Editing a minibinder against GrpE

The target is protein GrpE from Saganbacteria, possibly just one domain of it: METENQDTKNEPQVPNQGEGIEIKDELETFQGDLEALKDEINKKEDENKELKNKLLRTLADFDNYKKRIAKEKEELIKFGNETLVFELLPVLDCFEHAIAAAKKSNDENIILGIELVKKQMIDTFKKLGVFEVEAIDKPYDPHFHEAMSKQESDKPENTVICELRKGYTLNGKLVRPAMVIVSEKK

The starting design is a 69-residue minibinder: SIVPQLRIAVQKVLRAARRRDDDDDDDGEIFGELRKILKKFAKILLKAFGPDMSPEERQQLVDMLRELS

Co-folded model of the target and the binder:
Amino acid sequence: METENQDTKNEPQVPNQGEGIEIKDELETFQGDLEALKDEINKKEDENKELKNKLLRTLADFDNYKKRIAKEKEELIKFGNETLVFELLPVLDCFEHAIAAAKKSNDENIILGIELVKKQMIDTFKKLGVFEVEAIDKPYDPHFHEAMSKQESDKPENTVICELRKGYTLNGKLVRPAMVIVSEKK
Amino acid sequence: SIVPQLRIAVQKVLRAARRRDDDDDDDGEIFGELRKILKKFAKILLKAFGPDMSPEERQQLVDMLRELS
């Protein structure tokens, strides 16, 4: 039943002027200040929750971004040479033209020299993961072969009988199909 | 023709070799091997077919050898 004038400790100039009316007015002011502080605390707690939720969402988005970038990097490493390999395939085709031209001169040393360099190029391409498509005497496979025409043959129907241009893969992915002629009965 | 297509390929191999050296991986060494092989091929073409080539084609092979050295 005491302690109603505790405010005099907190503010030395606060007059204890009240009959019952002045004390009641100070209590109403104090309760109003408490309610304002509670509202401010609740507002800051809500802001903190919103900021925490934004942070968690941002961290989740960043983790998803990191996973996507790591996957894209892995694919670039594995297949980043595809365009370059495709642009180099005409060099392999040029060896056959050079060999044919050298055979017209009947210079065996030139022919063997070109064939040796061709083999070195093919072996180096294998180190990049570049391999020839198997075609001659294989069943036609539209995933790896492009049939240019059909010819009558003693071989089973839809067997590759001629390879017009070699096909290649890079790490199992088709870079260029083999251009072929396939067998036709009758 | 062979010579212009070879020139394009040489330029692409040289560019790829420079980029791979920055990454310090095995592909850089492999593109270095391709450079040497293309140099051998250009030399054979010049020696075997040089007299029958146009002056422009012969000059392209000489330029390729300079770029590949």

The site is a helical surface, with hydrophobic target residues such as L84, L88, V91, F95, M121 and L128 among polar ones such as N81, E87 and K127. The binder lays two helices against it. Below, residues numbered under 70 are the binder's, and those from 80 upward are the target's.

All structures and changes in binding come from computer prediction, not from experiments. Each variant is built on, and compared with, the best design so far, called the reference.

1. F41Y adds a hydroxyl to a ring in the binder's second helix that rests on target C94, F95 and A98. Does this improve predicted binding? No, it is neither better nor worse, and the reference stays. The tyrosine lies against V91, F95 and V117, apparently trading one set of hydrophobic neighbours for another.

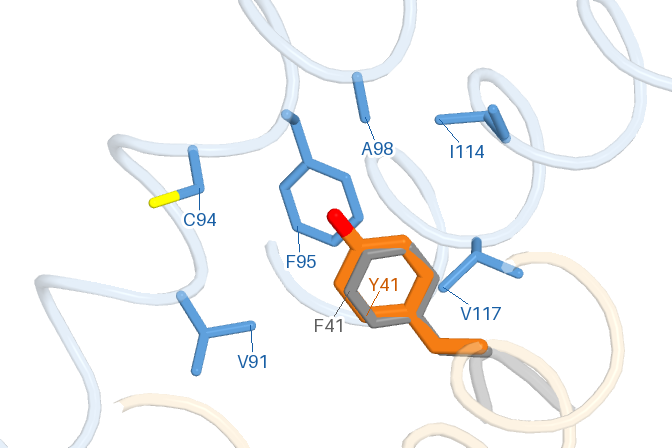
F41Y, with the old side chain in gray, the new one in orange and target residues, including V91, F95 and V117, in blue. These views use one predicted model apiece and draw its polar contacts as dashes; the text counts only contacts that most of the models share.

2. I37W+F49T replaces an isoleucine touching target Q120 and M121 and a phenylalanine touching A101 and A102. Is the binder expected to attach better? No, far less well, and both edits are dropped. The prediction finds no reliable placement for it. Tryptophan may be too bulky or threonine too small and polar, but the two cannot be separated.

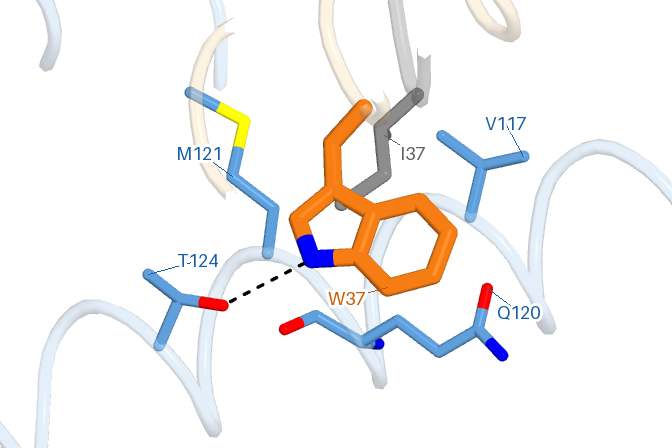
I37W beside target V117, Q120, M121 and T124.

3. I2F+L38K alters the first helix where it meets target C94 and H97, and the second where it meets V91 and M121. Is this favourable for predicted binding? No, it is strongly unfavourable and is discarded. Again the binder has no dependable position. Burying lysine's charge against hydrophobic residues is a plausible cause, though I2F may contribute.

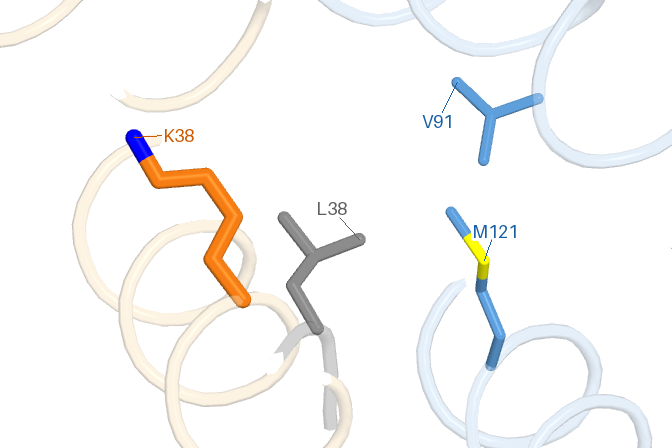
L38K beside target V91 and M121.

4. E33S+L34A shortens a glutamate that forms a salt bridge with target K127 and a leucine lying on M121, T124 and F125. How does this stack up against the reference? It is predicted to fall far behind and is not kept. S33 holds no stable contact, A34 only grazes L88, and binder D27 loses its hydrogen bond to N81. A gap in the hydrophobic packing could explain this, but neither edit is isolated.

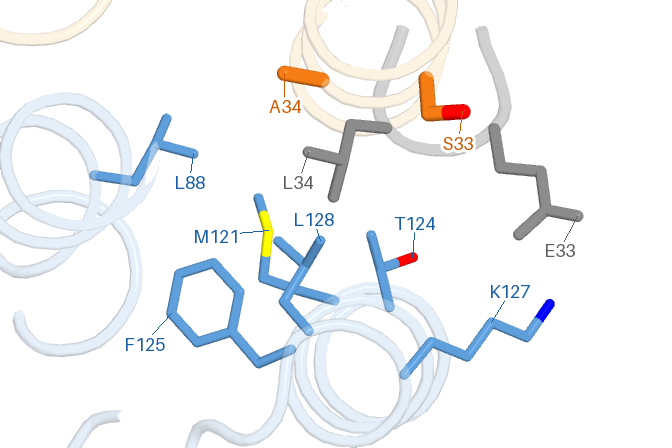
E33S+L34A near target L88, M121, T124, F125 and K127.

5. K12E+E33I reverses the charge of a lysine resting on target E87 and replaces the partner of K127. Does modelled binding improve? No, it gets worse, so the reference stands. E12 still touches E87, while I33 settles on T124 with no salt bridge. Repulsion between the glutamates may be responsible, though the isoleucine could share the blame.

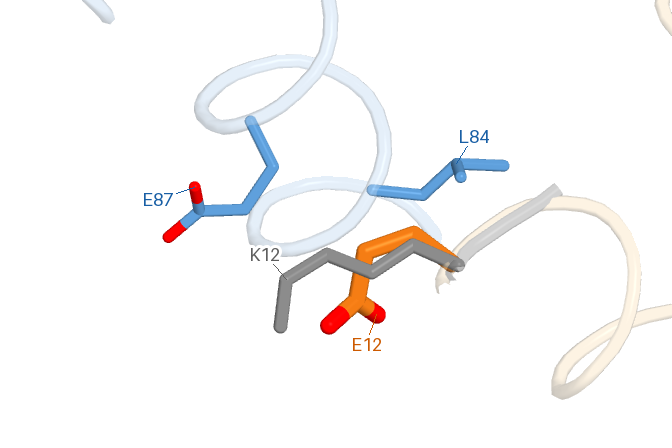
K12E beside target L84 and E87.

6. Q5H+E33Q changes a glutamine that skims target P90 and C94 and removes the charge facing K127. Does the binder attach better in the prediction? No, about as before, and the edits are left behind. H5 rests on P90 and Q33 hydrogen bonds to K127, so a neutral partner may be enough for that lysine.

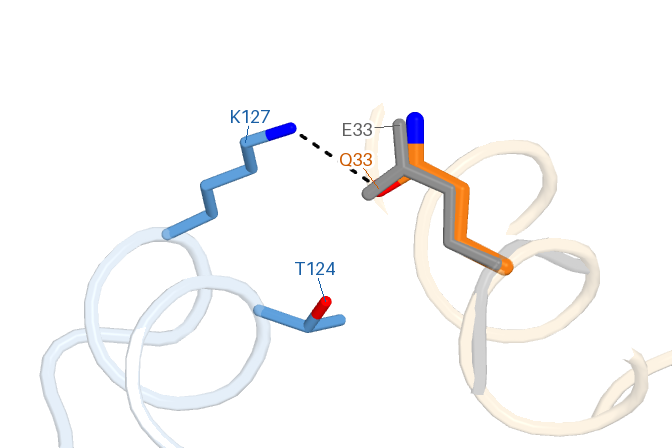
E33Q beside target T124 and K127.

7. F41L swaps the ring on target C94, F95 and A98 for a smaller, branched side chain. Is that a favourable change? No, predicted binding weakens, and F41 stays. Of those partners leucine keeps only F95, and binder L38 and I44 lose touch with M121 and G113 respectively. This space probably needs the breadth of a ring.

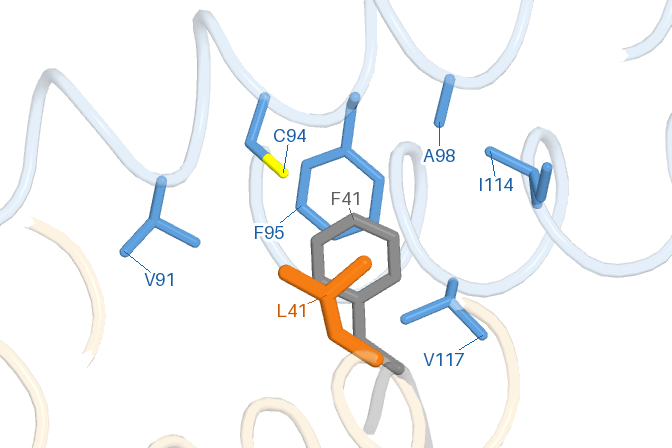
F41L among target V91, C94, F95 and A98.

8. E33A cuts the partner of target K127 down to a methyl group. Where does that leave predicted binding? Roughly level, with the reference unchanged. Alanine merely brushes T124, so the salt bridge seems dispensable. This also points suspicion toward L34A and K12E in the earlier pairs, without proving either responsible.

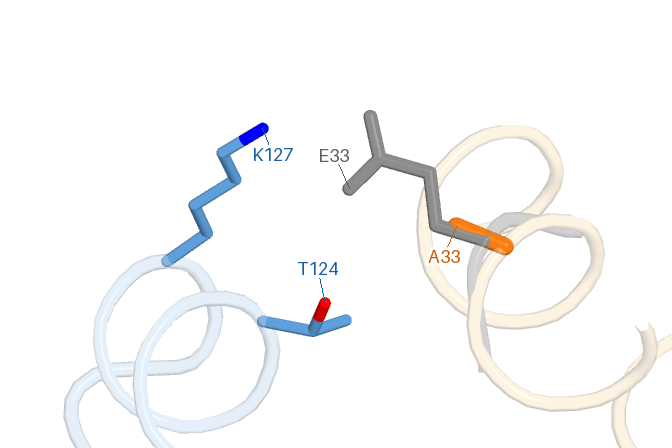
E33A beside target T124 and K127.

9. A16R+D27M replaces an alanine just within reach of target L84 and an aspartate hydrogen bonded to N81. Is this an improvement? Yes, predicted binding is better, and the variant becomes the reference. R16 lies along T83 and L84 and forms a salt bridge with E87, while M27 rests on N81. Binder L34 shifts from F125 toward L88, and R20 gives up its hydrogen bond to N81. Arginine's long stem and positive tip seem suited to this mixed surface, but the credit belongs to the pair.

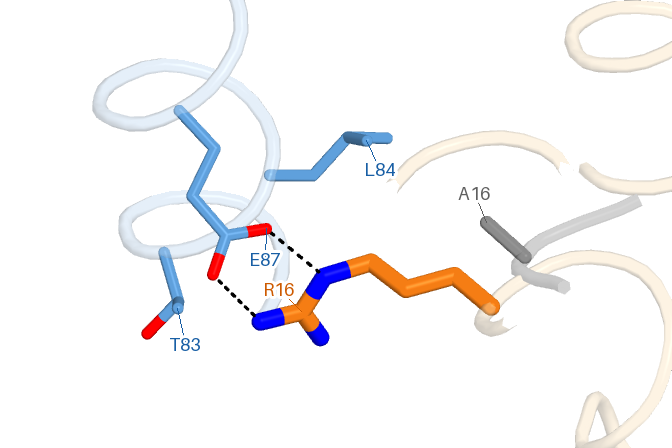
A16R beside target T83, L84 and E87.

10. M27K puts a positive charge where the new methionine meets target N81. Is the binder expected to hold on better? No, much less well, so M27 remains. Lysine hardly reaches N81, and binder L34 loses L88. It may pay the cost of placing a charge near hydrophobic residues without making the hydrogen bond that aspartate made.

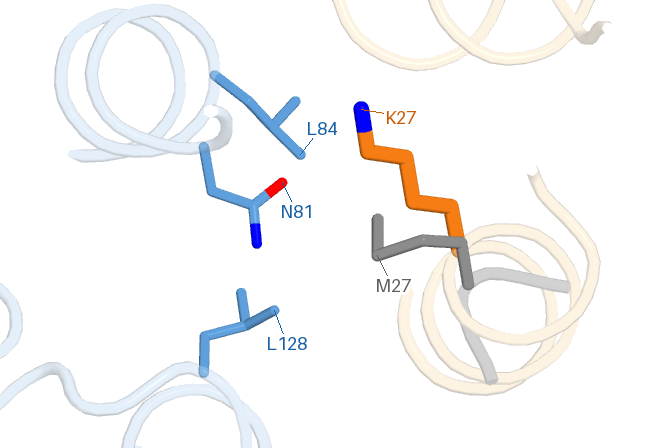
M27K near target N81, L84 and L128.

11. L34F enlarges a leucine that now touches target L88, M121 and T124. Does this favour predicted binding? Yes, and it is carried forward. The ring keeps those partners and adds L84, F125 and L128, while binder K12 gains a salt bridge to E87. Phenylalanine probably fills this hydrophobic hollow more completely, consistent with the poor showing of the variant containing alanine here.

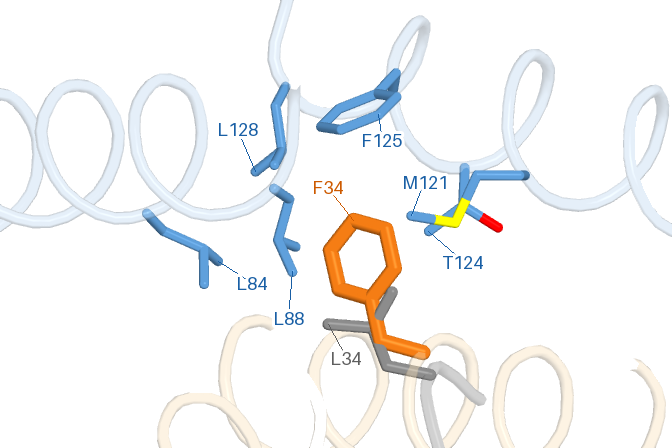
L34F among target L84, L88, M121, T124, F125 and L128.

12. V13F puts a ring in place of a first-helix valine touching target L88. How does it compare with the reference? It comes out ahead in the prediction and takes over. F13 covers both L84 and L88. The added hydrophobic packing seems to outweigh the loss of K12's salt bridge and of a hydrogen bond from R16 to the backbone of target G80.

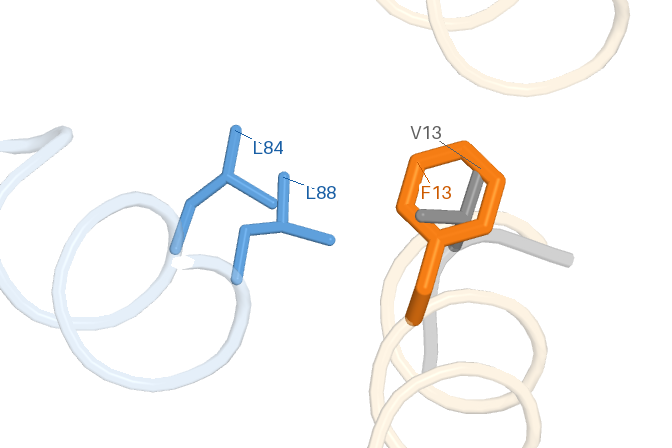
V13F beside target L84 and L88.

13. K12R exchanges the lysine on target E87 for another positive residue. Does computed binding improve? No, it is neither better nor worse, and K12 stays. Arginine rests on E87 just as lysine does, suggesting that either serves.

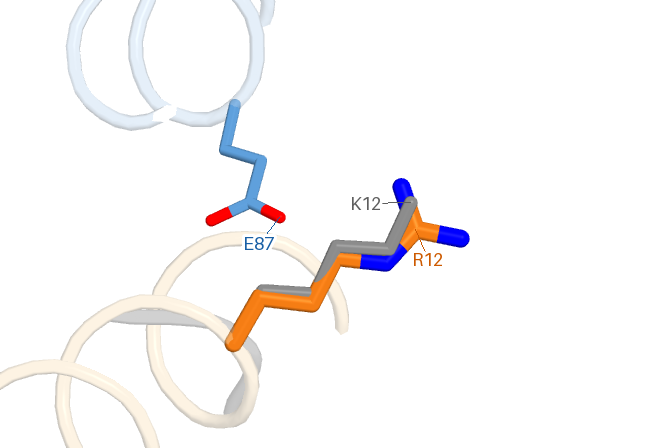
K12R beside target E87.

14. L38I moves the branch point of a side chain lying on target V91. Does the modelled binder attach better? No, about as before, so leucine is retained. Isoleucine makes only glancing contact with L88 and V91, with small shifts elsewhere. Staying hydrophobic may matter more here than exact shape.

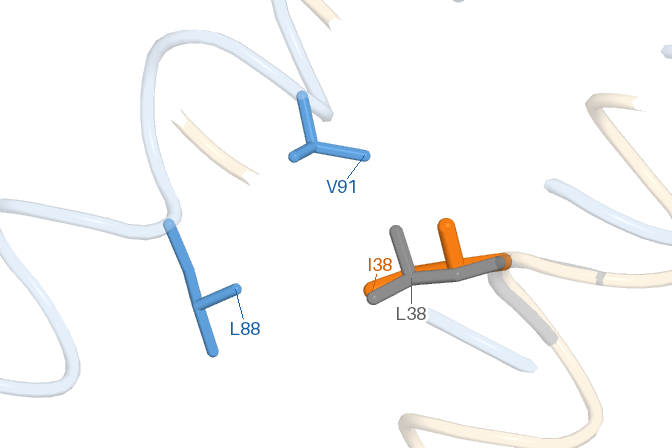
L38I beside target L88 and V91.

15. Q5D+A48F replaces a glutamine now resting on target P90 and C94 and an alanine on I110. Is the change favourable? It is predicted to be neutral and is not adopted. D5 only skims C94, and F48 finds no partner beyond I110. Both positions may be tolerant, or their effects may cancel.

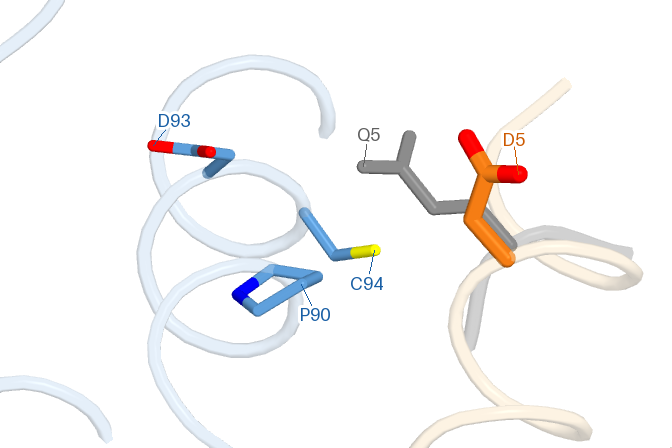
Q5D near target P90, D93 and C94.

16. F41Y returns in the current reference, where the ring touches target V91, C94, F95 and A98. How does it stack up now? Predicted binding falls behind, and F41 stays. Tyrosine hydrogen bonds to the backbone of C94 and F95 and trades A98 for V117, but binder I2, Q5 and K40 lose contact with A98, C94 and V117 respectively. Fitting the hydroxyl in may disturb nearby packing, at a cost that depends on the rest of the design, since the same edit was neutral earlier.

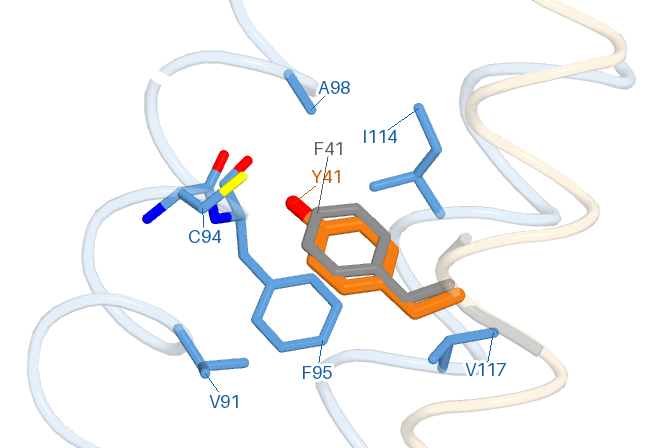
F41Y among target V91, C94, F95, A98 and V117.

17. I2M puts a flexible chain where isoleucine touches target C94, H97 and A98. Is predicted binding improved? No, it is about the same, and the reference holds. Methionine keeps C94 and A98 but not H97, while binder L6 gains C94 and F49 gains A98. These exchanges may balance out.

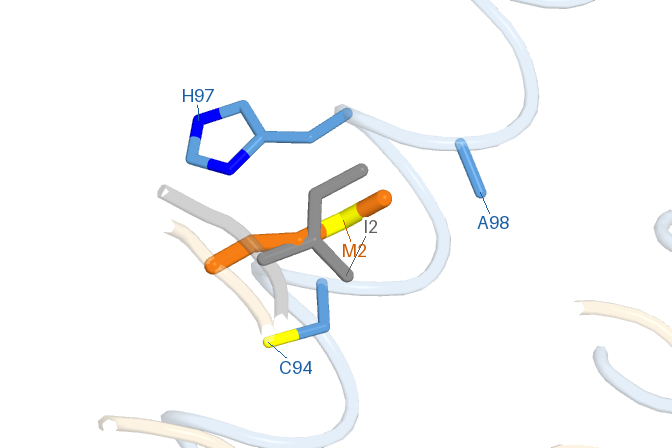
I2M beside target C94, H97 and A98.

The best design overall carries A16R+D27M+L34F+V13F. It has a confidently modelled interface and is predicted to bind far better than the start.

Its sequence is: SIVPQLRIAVQKFLRRARRRDDDDDDMGEIFGEFRKILKKFAKILLKAFGPDMSPEERQQLVDMLRELS

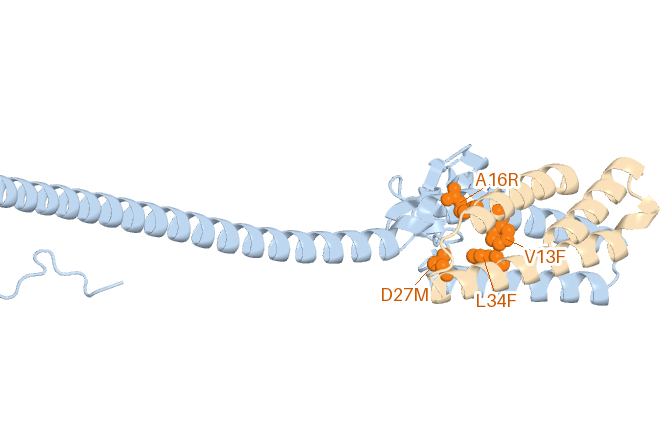
The final complex, with the target in pale blue, the binder in pale orange and the side chains that differ from the start as orange spheres.

The predictions favour a binder that fills this target's hydrophobic surface with well-fitted rings: F34 among L88, M121, F125 and L128, F13 over L84 and L88, and F41 against V91, C94, F95 and A98. Binder I37, L38, I44 and F49 extend the packing. Near target N81 and E87, the favoured combination is methionine at 27 with arginine at 16, and either lysine or arginine serves at 12. Position 33 does not appear to need its salt bridge, and position 2 accepts isoleucine or methionine.

The predictions argue against lysine at 27 and against leucine at 41, where tyrosine is at best neutral. With less certainty, because these edits came in pairs, they also discourage alanine at 34, a charge at 38, an acid at 12 facing target E87, and tryptophan at 37 together with threonine at 49.